The target is a bacterial BolA family transcriptional regulator: METNTIAELIKSGLNNAQVEVKDTTGGGDHFSAIVVSDDFQGLSLVDQHQLVYKSLGKYLTKEIHALQLKTLTMSEWNKNNSEE

The starting binder is a nanobody, numbered sequentially along its chain: QVQLQESGGGLVQPGSSLRLSCAASGFTFSNYNMHWVRQAPGKGPEWVSIIFSFKDETNYATSVKGRFSISRDNPSKTLYLQMNSLRPEDSAVYYCARDKPGMFEAGGNMEDYYRGQGTQVTVSS

Here is the predicted structure of the unmutated complex.
Amino acid sequence: METNTIAELIKSGLNNAQVEVKDTTGGGDHFSAIVVSDDFQGLSLVDQHQLVYKSLGKYLTKEIHALQLKTLTMSEWNKNNSEE
Amino acid sequence: QVQLQESGGGLVQPGSSLRLSCAASGFTFSNYNMHWVRQAPGKGPEWVSIIFSFKDETNYATSVKGRFSISRDNPSKTLYLQMNSLRPEDSAVYYCARDKPGMFEAGGNMEDYYRGQGTQVTVSS
Repeated sequence: METNTIAELIKSGLNNAQVEVKDTTGGGDHFSAIVVSDDFQGLSLVDQHQLVYKSLGKYLTKEIHALQLKTLTMSEWNKNNSEE
Repeated sequence: QVQLQESGGGLVQPGSSLRLSCAASGFTFSNYNMHWVRQAPGKGPEWVSIIFSFKDETNYATSVKGRFSISRDNPSKTLYLQMNSLRPEDSAVYYCARDKPGMFEAGGNMEDYYRGQGTQVTVSS
């Protein structure tokens, strides 16, 4: 599965999301993603992750065998970038 | 402390059915995806099935699709696996498993799960 396809699926399930996806093995089924969205505001970490998993739907377990996931609000993203 | 306790395994003949149960504690059960993973002697672990926290979404490994059914009862914090038309190749220790934070796994990498001690299923004529 291509990283751009995964990024677009995640964006389609969230409002105004910024998404970076990497193929961690080069095999097209193990990925890492950084997802930035204000849809995560007020949610626990597990609830933030479940929104991303819901956006990926049936592709989880089929084309996506593993996903390492980091979720941030826009405020958290901007704070991390200013500290670099 | 995440705790998962599997039960319901046994020795059965081919074509039989079994229902596995997994009692969960130490976390908000309804918020997490839950999996079954199995490991046969001398083989690597094999992912079997998932039930997602969102609605009734489920998925299965191709080797068990149409024969196995995963379900959950959130009030009792219990996960189930109904196994029908059992075959000798289904013989394994079956583990109930939960995702670790930020780690989705649909494979045999057991480091990415919290899991129980397993329940043995043996299908033999």

All structures and changes in binding described here are computed predictions, not laboratory measurements.

What is N59T/A106P likely to do to the starting nanobody's binding?

Likely diminish it greatly. At the start, binder N59 in CDR2 hydrogen-bonds to target T61, while A106 in CDR3 rests against T61 and bonds backbone to backbone with target H65. The mutant cannot be placed reliably on the target. Proline lacks an amide hydrogen and restricts the backbone, so it may disrupt the pairing with H65, though N59T could also contribute. The starting design remains the template, the best design so far, on which each new mutant is built.

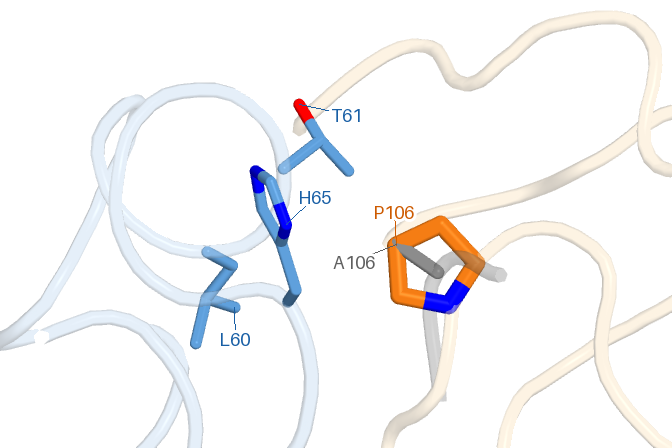
A106P near target L60, T61 and H65, with the old side chain in gray, the new one in orange and target residues in blue. In every panel, a dashed line is a polar contact in that particular model; a bond that most other predictions lack is treated as absent in the text.

Is S53G/D112Y a better binder, a worse binder, or equivalent?

A better binder, by prediction. In CDR2, binder S53 gives up its hydrogen bond to target Q50, which glycine only grazes, but the backbone of neighboring F54 now bonds to Q50. In CDR3, D112 has no lasting contact, whereas the longer tyrosine hydrogen-bonds to target Q68. Binder N33 and F104 also gain packing against target Y53 and L67, respectively. Either edit could account for the gain, and both enter the template.

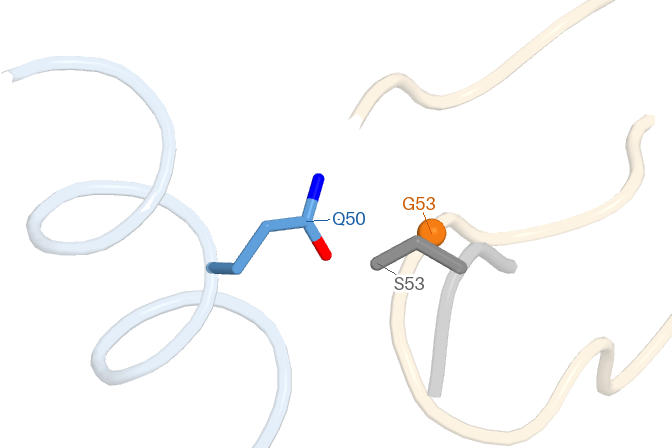
The binder's S53G edit beside target Q50.

Does G102L give better affinity than the template has?

No, poorer predicted affinity. The backbone of G102 in CDR3 hydrogen-bonds to target H49 and to the backbone of target L69. With leucine the nanobody docks differently, and residue 102 lies against target L60, I64, H65, A66 and L67, pairing with the H65 backbone. The original arrangement probably needs glycine's small size or flexibility, and the new packing does not appear to compensate. The template keeps G102.

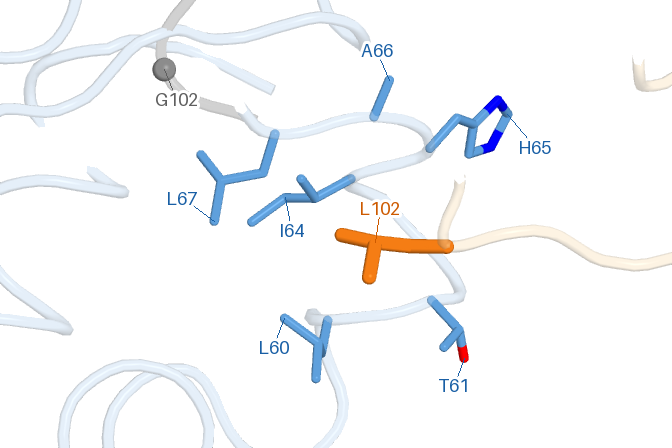
G102L among target L60, T61 and I64 to L67, with the old binder overlaid on the new pose.

What is F54M/F104N likely to do to binding?

Likely diminish it sharply. In the template, binder F54 lies against Y53 and K54 of a target helix. Binder F104 nestles among target Y53, L60, T61, H65 and L67 and pairs with the L67 backbone. The mutant has no dependable docking. A polar asparagine plausibly suits this largely hydrophobic patch poorly, but both rings go at once, so their roles cannot be separated. Neither edit is kept.

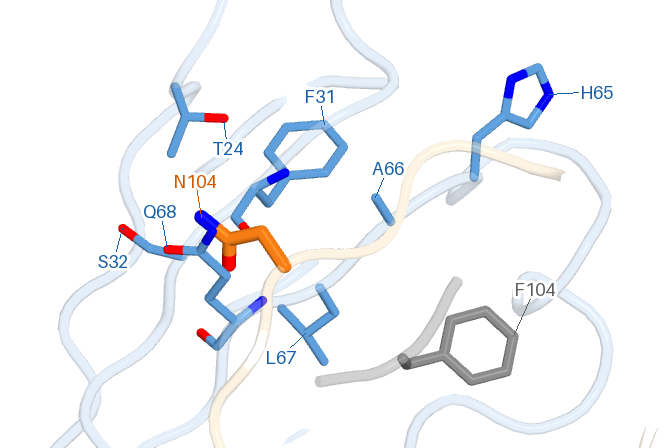
F104N overlaid on the template's pose, near target F31, S32 and H65 to Q68.

How does F104L/A106L rate: better binder, worse binder, or equivalent?

A worse binder, as modelled. Both CDR3 positions keep their backbone bonds to the target. L104 still touches target Y53 and L60 but lacks the ring's packing with T61, H65 and L67, while L106 adds packing with H65. Target T61 also loses the binder's framework residue W47 and gains its F52. The cost may come from less bulk at 104, more at 106, or the combination. The template is unchanged.

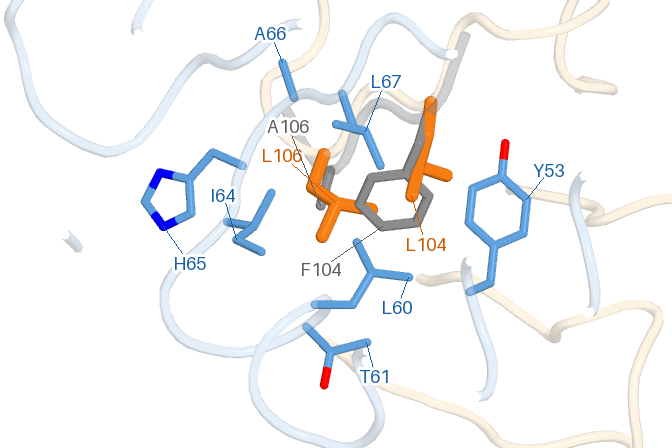
F104L/A106L with target Y53, L60, T61 and I64 to L67.

Does I50L/G102P improve on the template's affinity?

No, much poorer affinity is predicted. I50 in CDR2 only brushes target T61, whereas binder G102 makes backbone bonds to target H49 and L69. No trustworthy complex emerges for the mutant. Proline cannot donate a backbone hydrogen bond or adopt many of glycine's conformations, so it is the likelier cause, in keeping with G102L, although I50L is not tested alone. Both edits are dropped.

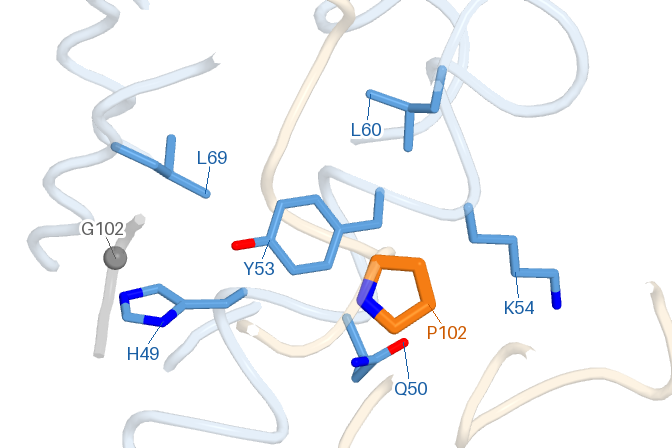
G102P overlaid on the template's pose, near target H49, Q50, Y53 and L69.

What is the likely effect of N31K/G107D on binding?

It likely enhances it. In CDR1, lysine turns N31's hydrogen bond with target D47 into a salt bridge, while preserving the packing with target V46 and the backbone bond to Q50. In CDR3, G107 has no stable partner, but aspartate hydrogen-bonds to target H30 and H65 and leans on H65. These well-matched polar contacts seem to outweigh the loss of binder Y112's bond to target Q68 and of F104's packing with target L67. Both edits join the template, their separate shares unknown.

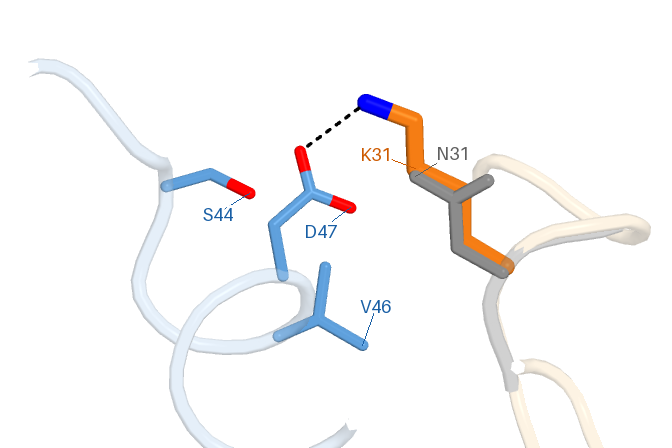
N31K beside target S44, V46 and D47.

Does G53K/N59G make a better binder, a worse one, or an equivalent one?

A worse one, according to the prediction. Binder K53 presses against target Q50, which glycine hardly reaches, but the bond from the F54 backbone to Q50 disappears. Removing the side chain of binder N59 forfeits its hydrogen bond to target T61, although I50 now packs there. Packing may be a poor substitute for these hydrogen bonds, and the template stays as it is.

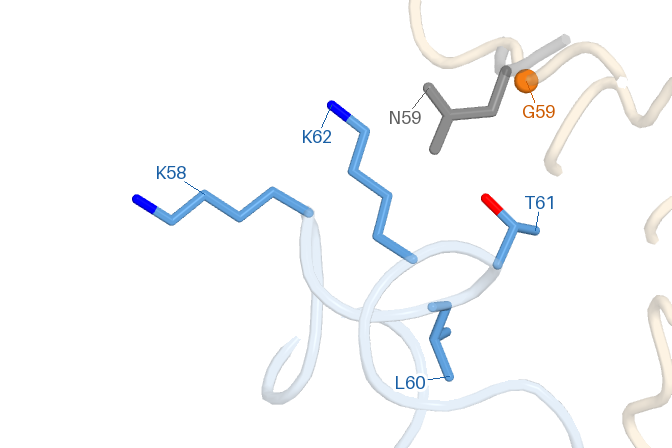
N59G near target K58, L60, T61 and K62.

Does I50N/D107T have higher affinity than the template?

No, its expected affinity is lower. Binder N50 hydrogen-bonds to target T61, which isoleucine only skims. T107 still touches target H65 but lacks aspartate's bonds to H30 and H65. New contacts form with target G57, K62 and Q68, yet binder N33 and F54 both lose their bonds to target Q50. The bonds to the histidines and Q50 may matter more than those gained. Neither edit is carried forward.

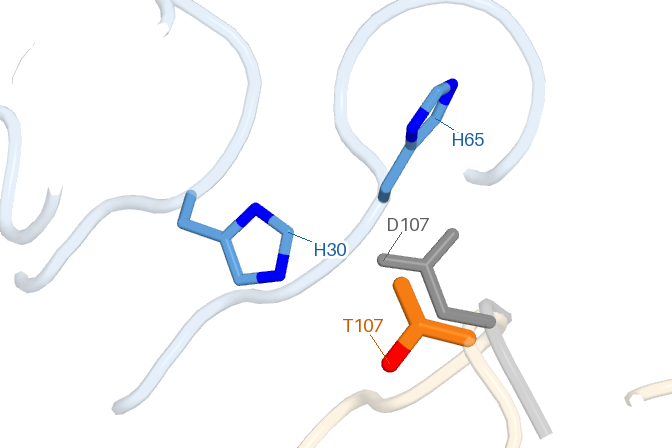
D107T beside target H30 and H65.

What is Y32M likely to do to binding?

Likely diminish it. Tyrosine and methionine at this CDR1 position both lie against V46 on the target helix, but in the mutant neighboring binder K31 loses touch with V46. Binder F104 gains packing with target A66 and L67. A flat, rigid ring may support CDR1 against the helix better than a flexible chain does, though the contacts alone do not settle this. Y32 stays.

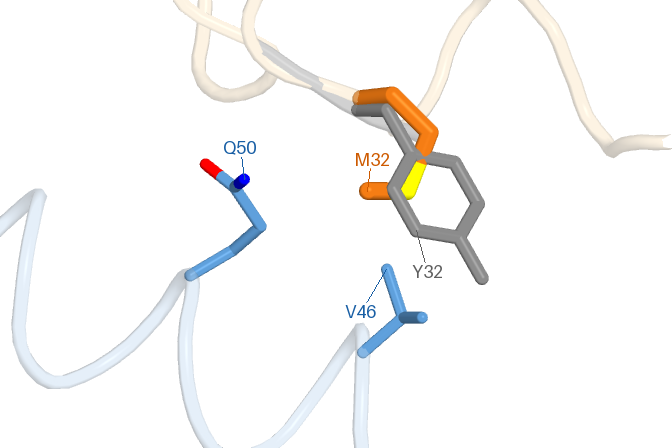
Y32M beside target V46 and Q50.

Is E105T a better binder, a worse binder, or equivalent?

A better binder is predicted. E105 in CDR3 makes only glancing contact with target H65 and A66. Threonine hydrogen-bonds to the H65 backbone and sits against A66, while binder Y112 settles onto target A66 and Q68 and regains its bond to Q68. Short, branched threonine favors extended backbones, which probably suits a segment running alongside a target strand. This lone edit earns the credit and enters the template.

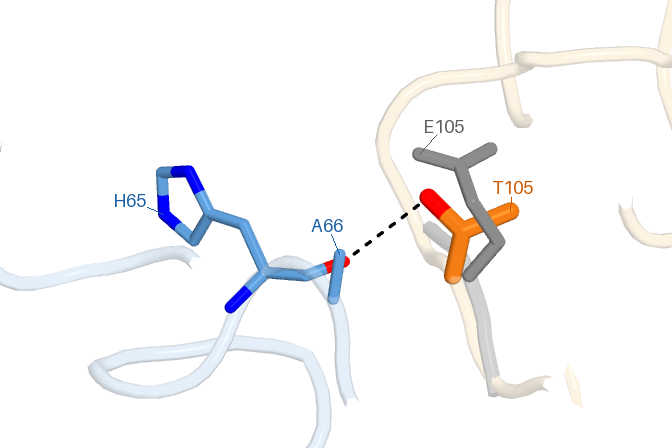
E105T beside target H65 and A66.

Does D56G/A106V give better affinity than the template has?

No, about equal predicted affinity. Position 56 in CDR2 has no persistent target contact as aspartate or glycine. Binder V106 preserves alanine's packing with target T61 and its backbone bond to H65, and adds side-chain contact with H65. There seems to be room for a slightly larger residue, but the pair brings no clear benefit and is not adopted.

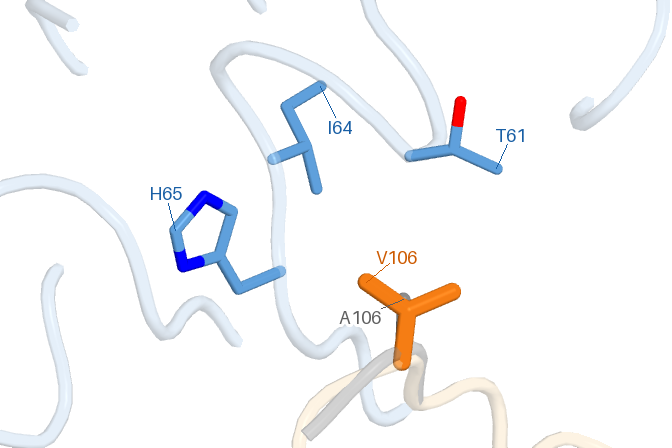
A106V near target T61, I64 and H65.

How is K31Y/F52M likely to affect binding?

It likely diminishes it a great deal. Binder Y31 retains the backbone bond to target Q50 but loses lysine's salt bridge to D47 and its packing with V46 and D47. In CDR2, methionine scarcely reaches target L60, where F52 rests. Binder F54 also loses its bond to Q50, and D107 its packing with target H65. Losing a charge pair and a hydrophobic contact together could explain the size of the drop. The template keeps K31 and F52.

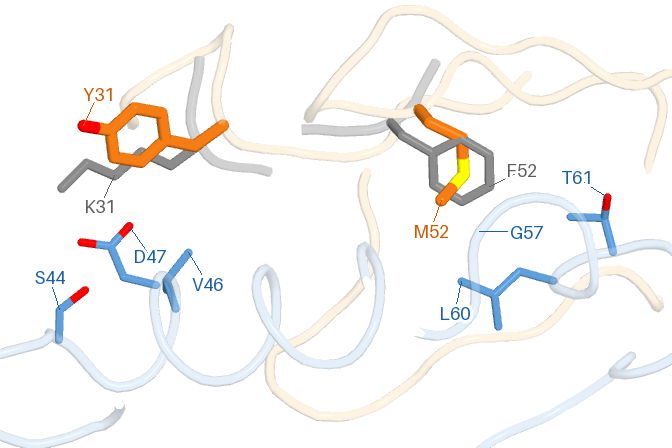
K31Y/F52M with target S44, V46, D47, G57, L60 and T61.

How does F104V rate: better binder, worse binder, or equivalent?

Equivalent, as computed. Valine keeps the backbone bond to target L67 and the contact with Y53, but falls short of L60 and T61. Binder I50, F54 and N59 gain packing with target T61, G57 and K62, respectively, while D107 and Y112 lose some contacts. These shifts may offset one another, and an aromatic ring appears dispensable at 104. With no gain, the template retains F104.

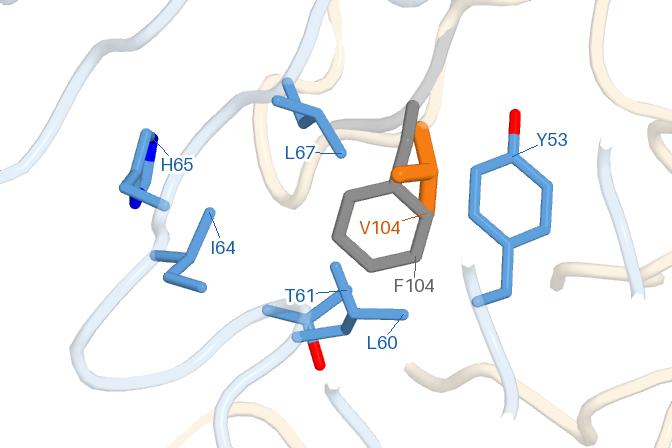
F104V among target Y53, L60, T61, I64, H65 and L67.

Does K31N/Y112D raise affinity above the template's?

No, predicted affinity is far poorer. Both edits restore starting residues, removing the lysine that pairs with target D47 and the tyrosine that covers target A66 and Q68. The mutant finds no reliable placement. Since the starting nanobody does dock with N31 and D112, the lost contacts are not a full explanation, and these positions may depend on the other edits made since. The reversal is discarded.

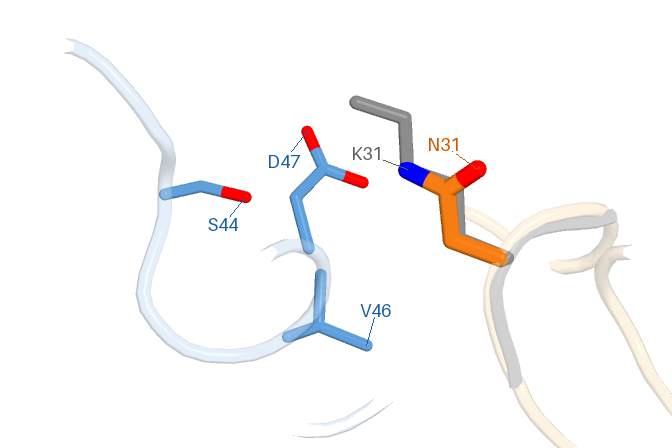
K31N overlaid on the template's pose, beside target S44, V46 and D47.

What is T105R likely to do to binding?

Likely diminish it. Arginine still lies against target A66 but lacks threonine's hydrogen bond to the H65 backbone. Binder D107 also loses its bond to target H30 and its packing with H65, and Y112 leaves target A66. As with the original glutamate, a long, charged side chain seems to fit here less well than a compact one with a hydroxyl. T105 stays.

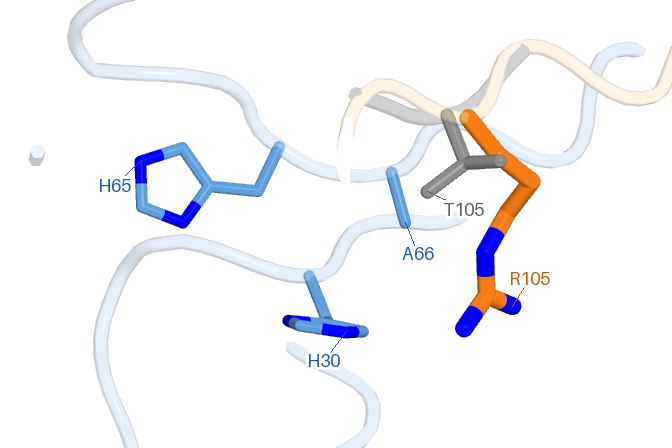
T105R near target H30, H65 and A66.

Is F104L/D107E a better binder, a worse binder, or equivalent?

Equivalent, by prediction. Binder L104 holds on to target Y53, L60 and the L67 backbone but loses T61, which binder I50 picks up. E107, like aspartate, bonds to target H30 and rests on H65, suggesting that either acid can serve. Binder T105 and Y112 lose their hydrogen bonds, perhaps balanced by new packing with target K62 and Q68. The template is unchanged.

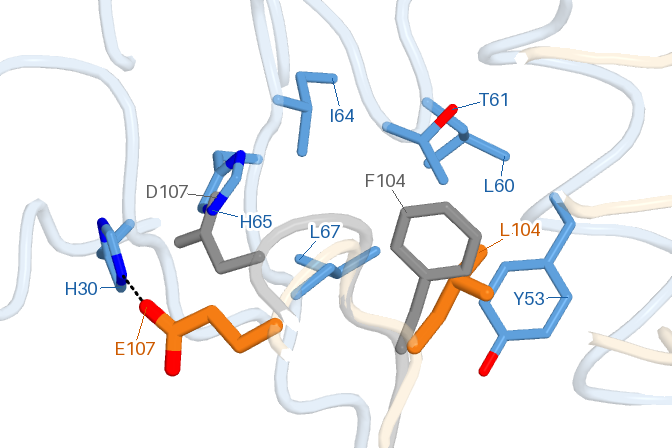
F104L/D107E with target H30, Y53, L60, T61, H65 and L67.

The best design overall carries N31K/S53G/E105T/G107D/D112Y, has a confidently modelled interface, and is predicted to bind far better than the start: QVQLQESGGGLVQPGSSLRLSCAASGFTFSKYNMHWVRQAPGKGPEWVSIIFGFKDETNYATSVKGRFSISRDNPSKTLYLQMNSLRPEDSAVYYCARDKPGMFTADGNMEYYYRGQGTQVTVSS

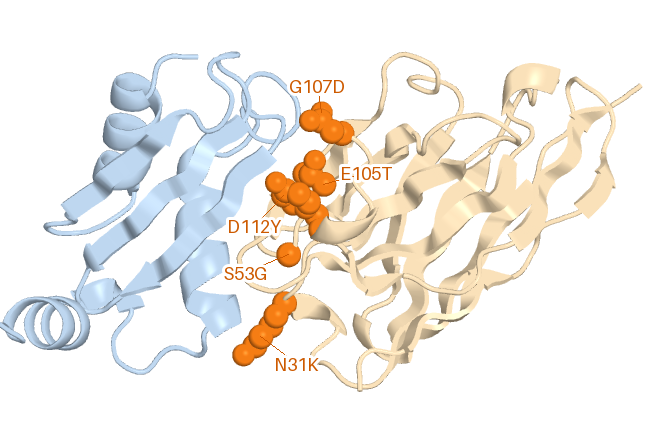
The final complex, with the target in pale blue, the binder in pale orange and side chains that differ from the start as orange spheres.

What, then, does this target want from a binder?

The predictions favor a CDR3 whose backbone pairs with the target's, through binder positions 102, 104 and 106 and target L69, L67 and H65. They prefer glycine at 102 and a hydrophobic residue at 104, where phenylalanine, valine and, in one combination, leucine fare alike. Alanine or valine suits 106. Around this core they favor threonine at 105, an acid at 107 facing target H30 and H65, and tyrosine at 112 over target A66 and Q68.

Along the target helix, the favored binder has lysine at 31 opposite D47, an aromatic ring at 32 on V46, and F54 against Y53 and K54. Binder N33 and the F54 backbone, next to glycine at 53, hydrogen-bond to target Q50. At the target's L60 and T61, binder F52 and W47 supply aromatic packing and N59 a hydrogen bond.

The predictions disfavor leucine at 102, methionine at 32 and long, charged residues at 105. They also disfavor mutants with proline at 102 or 106, asparagine at 104, or a reversal or replacement of K31, although that evidence, like much of the support for the preferred residues, comes from paired edits.